# Contact by contact: a minibinder on a lipocalin-type domain

The target is a lipocalin/cytosolic fatty-acid binding domain-containing protein from Clostridiaceae.

Target sequence: MGRYTTDNGNIKLICNLDLDKYLGKWYEIGKFSARGQNGLDNVTATYTLKDNGKIKVYNEGFKEGKKRSITGSAGLRNKNCKGGLFVRFFWPFKSEYNVIKLAKDYRYAVVTGDDKSKLWILSRAPKMADKDYNEIINFLDSKGFKTGEILTTKQNWS

Starting minibinder sequence: ETLAEEVERYKKKAEKEVKKSGGKKKKLLKELIKIAKRMLKLIKDGFDPSTVPVKDFKKLVEEIMQ

The structures described here, and every judgement of better or worse binding, were computed by a structure prediction model; nothing was measured.

## 1. M39Y/F47N

The starting design served as the first working design. In the binder's helix 2, Met39 packed against the target's Phe90. In the loop that follows, Phe47 lay against Leu40, Arg68, Ser69 and Ile70 of the target, and its backbone hydrogen-bonded to Gln37. The double substitution was a much poorer predicted binder, so the working design stayed unchanged. Neither new residue could be placed with confidence. Asn is small and polar, which probably suits the greasy side of this patch less well than an aromatic ring.

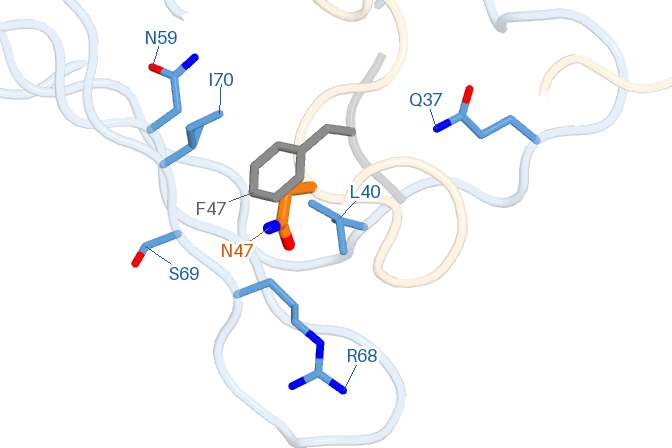
F47N modelled onto the earlier design's pose, with target residues Gln37, Leu40, Asn59, Arg68, Ser69 and Ile70. In every panel, a dashed line is a polar contact in that particular model; some don't hold up in repeat predictions, and the text doesn't count them.

## 2. G46H/P53M

Both substitutions fell in the binder's loop. Gly46 made only light contact with the target's Gln37, Asn38, Gly39, Leu40 and Lys63, while Pro53 packed against Phe90 and Phe93. This design was predicted to bind worse and was set aside. The model gave no reliable placement for His46 or Met53. One plausible reason is bulk: His is far larger than Gly, at a spot where the chain already runs close to the target.

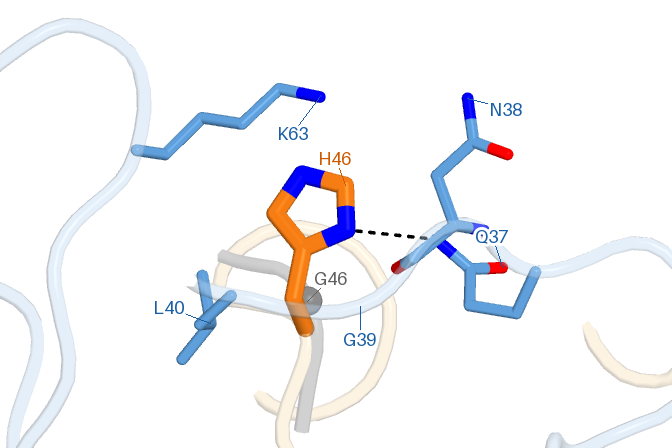
G46H beside target residues Gln37, Asn38, Gly39, Leu40 and Lys63.

## 3. I35T/F47Y

Ile35, in helix 2, packed on the target's Phe90; Phe47 had the contacts described in design 1. With both replaced, the result was a better predicted binder, and I35T/F47Y became part of the working design. Thr35 kept Phe90 and added a side-chain hydrogen bond to the backbone of Trp91, something Ile cannot offer. Tyr47 still packed on Leu40 and Ile70. Leu28 and Glu31 of the binder now met Trp91, and Leu32 met Phe93, although Glu6 lost its salt bridge with Arg35. The two substitutions came together, so neither can claim the gain.

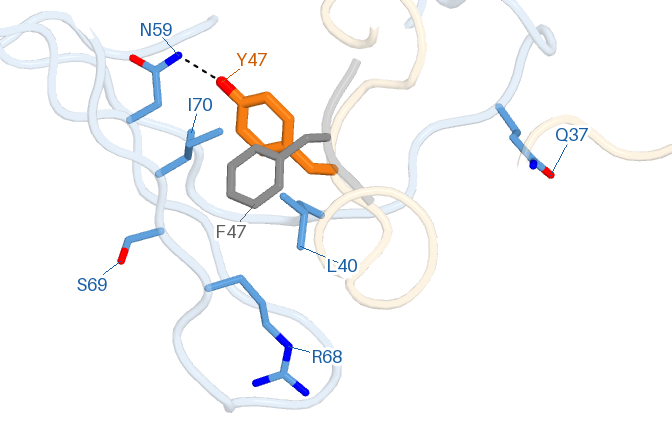
F47Y beside target residues Gln37, Leu40, Asn59, Arg68, Ser69 and Ile70.

## 4. L3Q/R38W

Leu3, in helix 1, only lightly touched the target's Arg35. Arg38, in helix 2, packed on Phe90 and its side chain hydrogen-bonded to the backbone of Phe89. The pair was predicted to bind worse, and the working design was kept. Gln3 had no steady contact. Trp38 still packed on Phe90 but lost the hydrogen bond, and neighboring Thr35 no longer packed there. The large Trp ring may have crowded its neighbor.

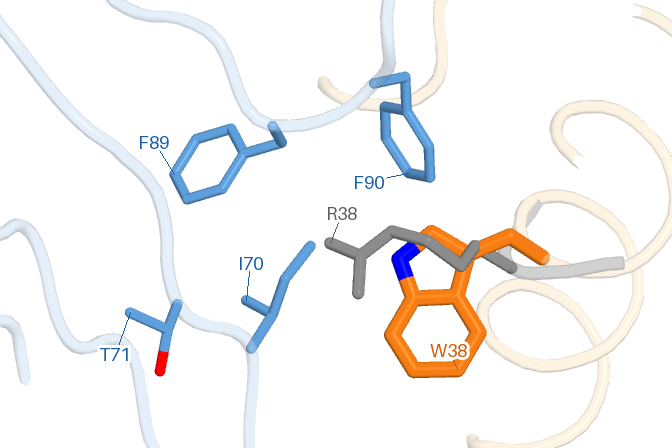
R38W beside target residues Ile70, Thr71, Phe89 and Phe90.

## 5. L32F/M39V

These two helix 2 residues faced aromatic side chains of the target: Leu32 packed on Phe93, and Met39 on Phe90. Replacing both gave a much poorer predicted binder, which was not carried forward. Val39 held on to Phe90, but Phe32 left Phe93 and only grazed Trp91. The bulkier ring may not have fitted where Leu did.

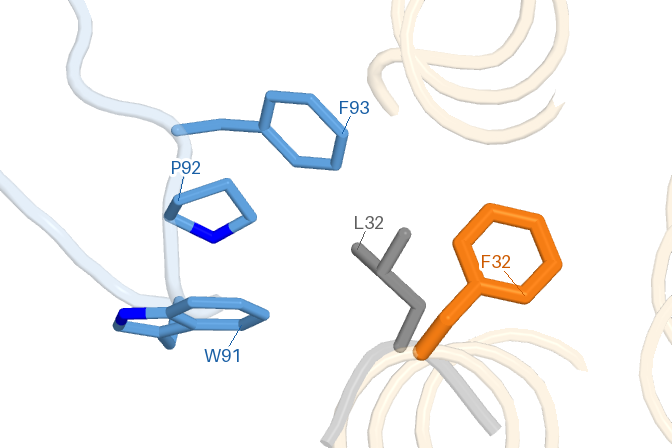
L32F beside target residues Trp91, Pro92 and Phe93.

## 6. R38I/P53E

Arg38 still combined packing on Phe90 with its hydrogen bond to the backbone of Phe89, and Pro53 still rested on Phe90 and Phe93. Predicted binding became much worse, and both substitutions were dropped. Ile38 and Glu53 each kept Phe90, but the hydrogen bond and the Phe93 contact at position 53 were gone. Elsewhere, Leu32 shifted from Phe93 to Trp91, and Tyr47 lost Ile70. Placing a charged Glu against aromatic rings is a likely contributor.

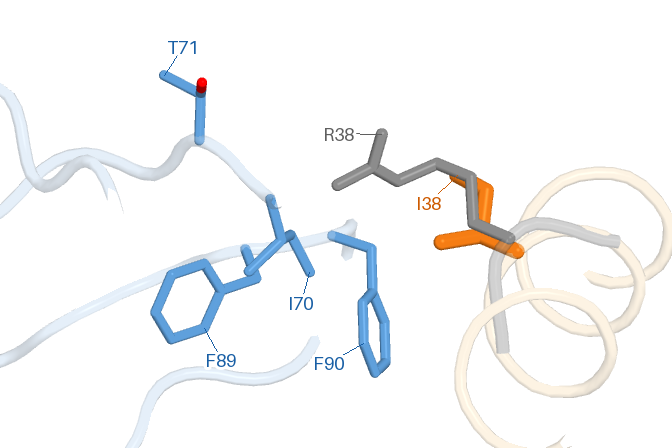
R38I beside target residues Ile70, Thr71, Phe89 and Phe90.

## 7. E17A/L42A

Glu17, in helix 1, had no steady contact with the target. Leu42, in helix 2, packed on Ile70 and Phe90. The double substitution was a better predicted binder, and E17A/L42A joined the working design. Ala17 remained without target contact, and Ala42 kept only Phe90. In the loop, the binder's Asp48 gained a salt bridge with the target's Lys31. The smaller Ala42 may have let the region settle differently, but the contacts do not show which substitution helped.

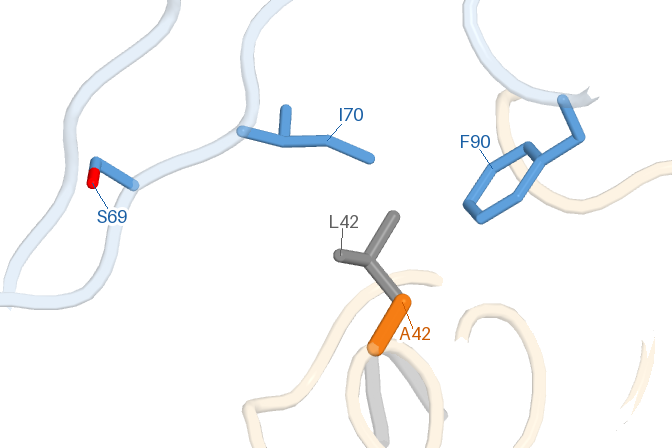
L42A beside target residues Ser69, Ile70 and Phe90.

## 8. P49A/T51I

In the binder's loop, Pro49 packed on the target's Ala34 and Thr51 on Phe89. Changing both was predicted to improve binding, so P49A/T51I was carried forward. Ala49 now packed on Arg35 and formed a backbone-to-backbone hydrogen bond with it, while Ile51 stayed on Phe89. Helix 1 drew closer too: Glu6 regained its salt bridge with Arg35, and Leu3 reached Gly36. Two contacts were lost, Asp48 with Ser33 and Leu60 with Pro92. Ile is more hydrophobic than Thr, which probably suits Phe89.

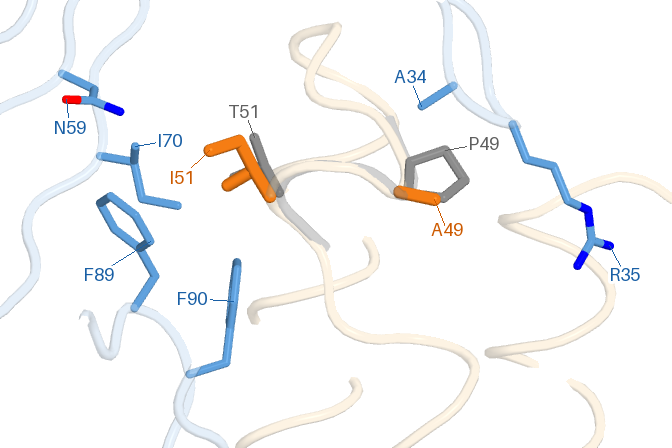
T51I and P49A beside target residues Ala34, Arg35, Asn59, Ile70, Phe89 and Phe90.

## 9. L32E/G46V

Leu32 packed on the target's Phe93, and Gly46 sat lightly against Gln37, Asn38, Gly39, Leu40 and Lys63. The pair was a much poorer predicted binder and was rejected. Neither Glu32 nor Val46 had a trustworthy position, so there are no new contacts to interpret. Glu would bring a charge to a spot where Leu had met an aromatic ring, a probable mismatch.

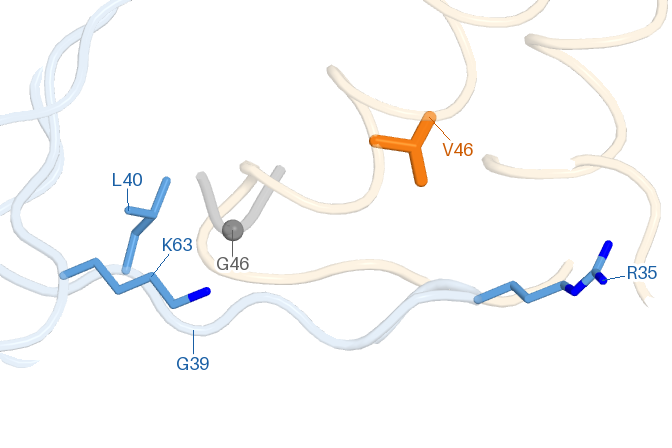
G46V modelled onto the earlier design's pose, with target residues Arg35, Gly39, Leu40 and Lys63.

## 10. T2D/R38N

Thr2, near the start of the binder, brushed the target's Arg35. Arg38 packed on Phe90 and hydrogen-bonded through its side chain to the backbone of Phe89. Predicted binding was about the same, and the working design was left as it was. Asp2 still only brushed Arg35. Asn38 kept Phe90 without the hydrogen bond, which suggests that this bond adds little to the prediction.

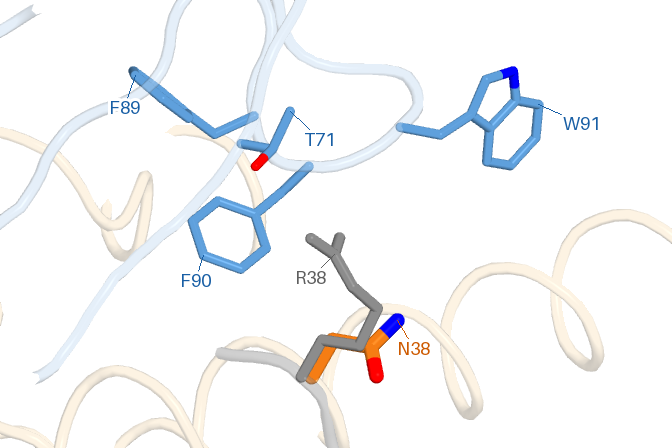
R38N beside target residues Thr71, Phe89, Phe90 and Trp91.

## 11. L32W/S50F

Leu32 packed on the target's Phe93. Ser50, in the loop, hydrogen-bonded with Lys31 and packed on Trp120. With two large aromatics in their place, the design was predicted to bind much worse and was discarded. Trp32 kept Phe93, and Phe50 packed on Asn59, Ile70, Phe89 and Trp120. Yet Leu3 and Glu6 in helix 1 lost their contacts with Arg35. The added bulk may have shifted the binder, costing more than the new packing returned.

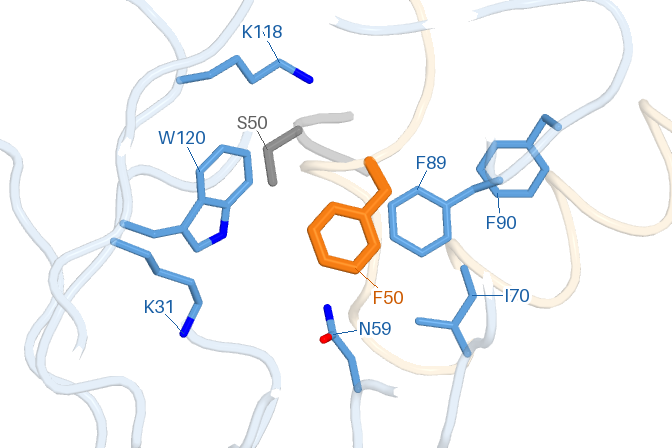
S50F beside target residues Lys31, Asn59, Ile70, Phe89, Phe90, Lys118 and Trp120.

## 12. L3K/D48N

Leu3 now packed on the target's Arg35 and Gly36. Asp48 formed a salt bridge with Lys31 and packed on Ala34, Gly36 and Gln37. Together the substitutions gave a poorer predicted binder, and neither was kept. Lys3 had no steady contact, and Asn48 made only faint ones with Phe32, Ser33 and Ala34. The links from Glu1, Glu6 and Ala49 to Arg35 also disappeared. Asn carries no charge to pair with Lys31, a likely part of the loss.

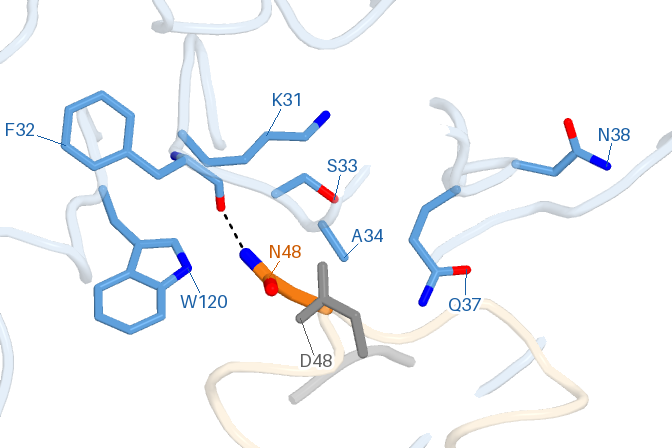
D48N beside target residues Lys31, Phe32, Ser33, Ala34, Gln37, Asn38 and Trp120.

## 13. T35I/D56E

Thr35 packed on the target's Phe90 and hydrogen-bonded through its side chain to the backbone of Trp91. Asp56, in helix 3, packed on Phe93. This design was predicted to bind worse, leaving the working design in place. Ile35 touched Trp91, Pro92 and Phe93 only lightly. Glu56 kept Phe93 but came near the like-charged Asp114. Leu28 and Glu31 also lost Trp91, and Leu32 lost Phe93. Ile's inability to replace Thr's hydrogen bond probably contributed.

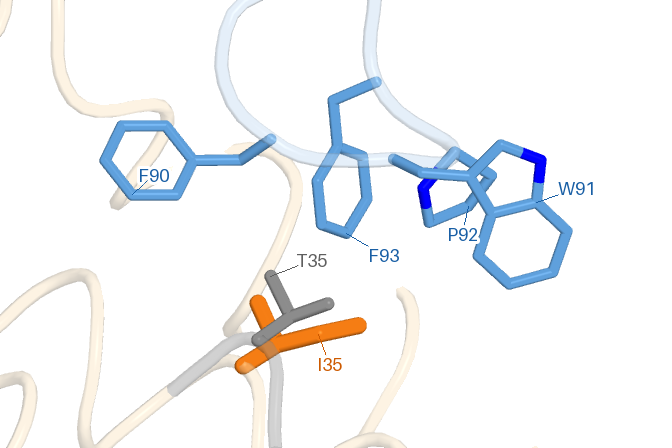
T35I beside target residues Phe90, Trp91, Pro92 and Phe93.

## 14. R38I/I51D

Arg38 had its usual contacts with Phe89 and Phe90 of the target, and Ile51 packed on Phe89. The paired change was a much poorer predicted binder and went no further. Ile38 kept Phe90. Asp51 gave up Phe89 for a salt bridge with Lys31, while Leu3 lost Gly36 and Tyr47 lost its hydrogen bond to the backbone of Asn59. The new charge pairing apparently did not make up for the lost hydrophobic contact.

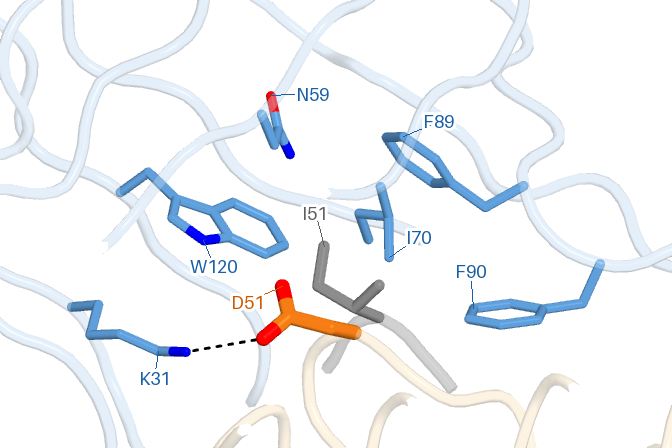
I51D beside target residues Lys31, Asn59, Ile70, Phe89, Phe90 and Trp120.

## 15. R38I/Y47F

Arg38 was as before. Tyr47 packed on the target's Leu40, Ser69 and Ile70, and its side chain hydrogen-bonded to the backbones of Asn59 and Arg68. Predicted binding hardly moved, so the working design remained. Ile38 stayed on Phe90, and Phe47 packed on Leu40, Arg68, Ser69 and Ile70. Phe keeps the aromatic ring but lacks the hydroxyl, so the ring's packing may matter more here than the hydrogen bonds.

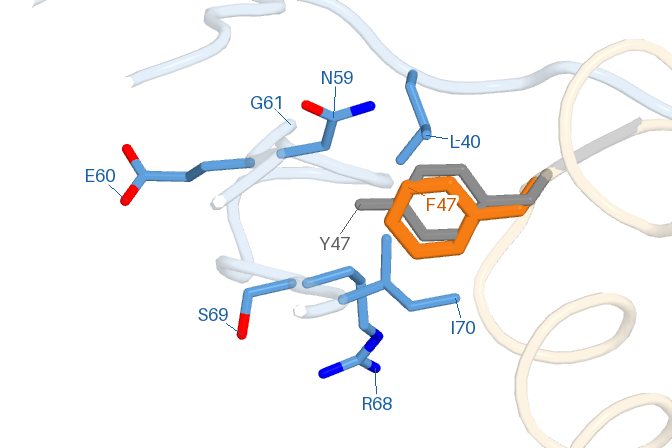
Y47F beside target residues Leu40, Asn59, Glu60, Gly61, Arg68, Ser69 and Ile70.

## 16. R38I/S50F

Arg38 again bridged Phe89 and Phe90 of the target, and Ser50 hydrogen-bonded with Lys31 while packing on Trp120. The combination was predicted to bind worse and was not adopted. Ile38 kept Phe90. Phe50 packed broadly, on Phe32, Ser33, Ala34, Ser117, Lys118 and Trp120, but Asp48 lost its salt bridge with Lys31 and Tyr47 its hydrogen bond to Asn59. A large ring at position 50 may disturb the polar contacts around it.

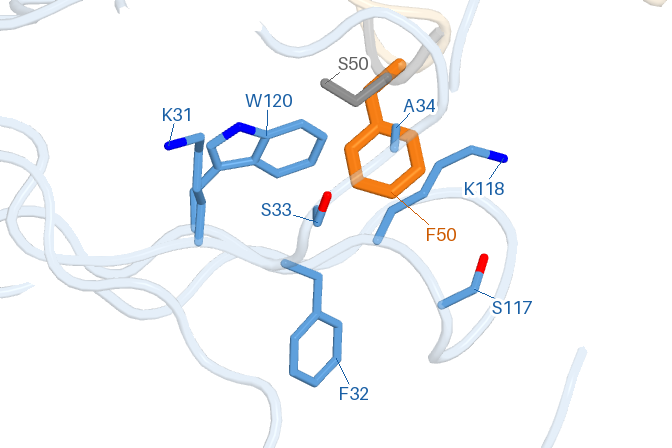
S50F beside target residues Lys31, Phe32, Ser33, Ala34, Ser117, Lys118 and Trp120.

## The best design and what this target wants

The best design was the one reached in design 8, carrying I35T/F47Y, E17A/L42A and P49A/T51I. It was a much better predicted binder than the starting design.

Final minibinder sequence: ETLAEEVERYKKKAEKAVKKSGGKKKKLLKELIKTAKRMLKAIKDGYDASIVPVKDFKKLVEEIMQ

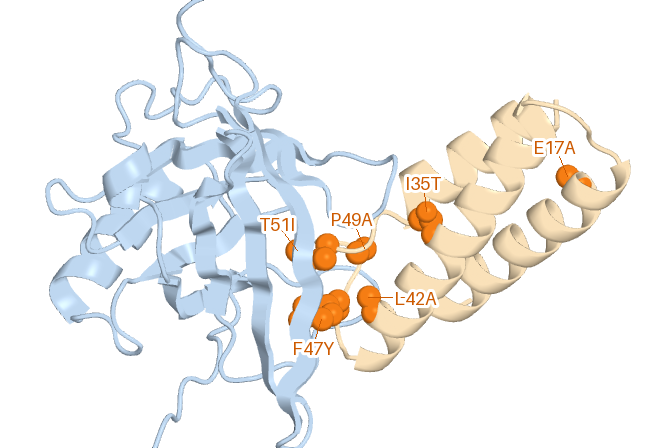
The whole final complex, target pale blue and binder pale orange, with side chains that differ from the start as orange spheres.

The predictions favor a helix 2 that meets the target's aromatic stretch, Phe89 to Phe93, with side chains of the right size. Position 32 wants Leu: Phe, Trp and Glu all appeared in much poorer pairs. Position 35 seems to want Thr, which can both pack and hydrogen-bond, and Met39 is best left alone. Position 42 accepts a small Ala. Position 38 is forgiving, since Asn and Ile each appeared in a pair that changed little, though Trp came in a poorer one.

In the loop, Gly46 is best kept, as both His and Val came with poorer predictions. Position 47 wants an aromatic ring, with Tyr and Phe about equal. Asp48 suits Lys31, position 50 favors a small polar Ser over Phe, position 51 a hydrophobic Ile over Asp, and Pro53 should stay. At the binder's start, Leu3 looks preferable to Gln or Lys, close to where Glu6 pairs with Arg35.

What to avoid is charge facing the aromatic stretch, and bulk at positions 32, 46 and 50. Because every design changed two residues at once, these are leanings rather than proofs for any single position.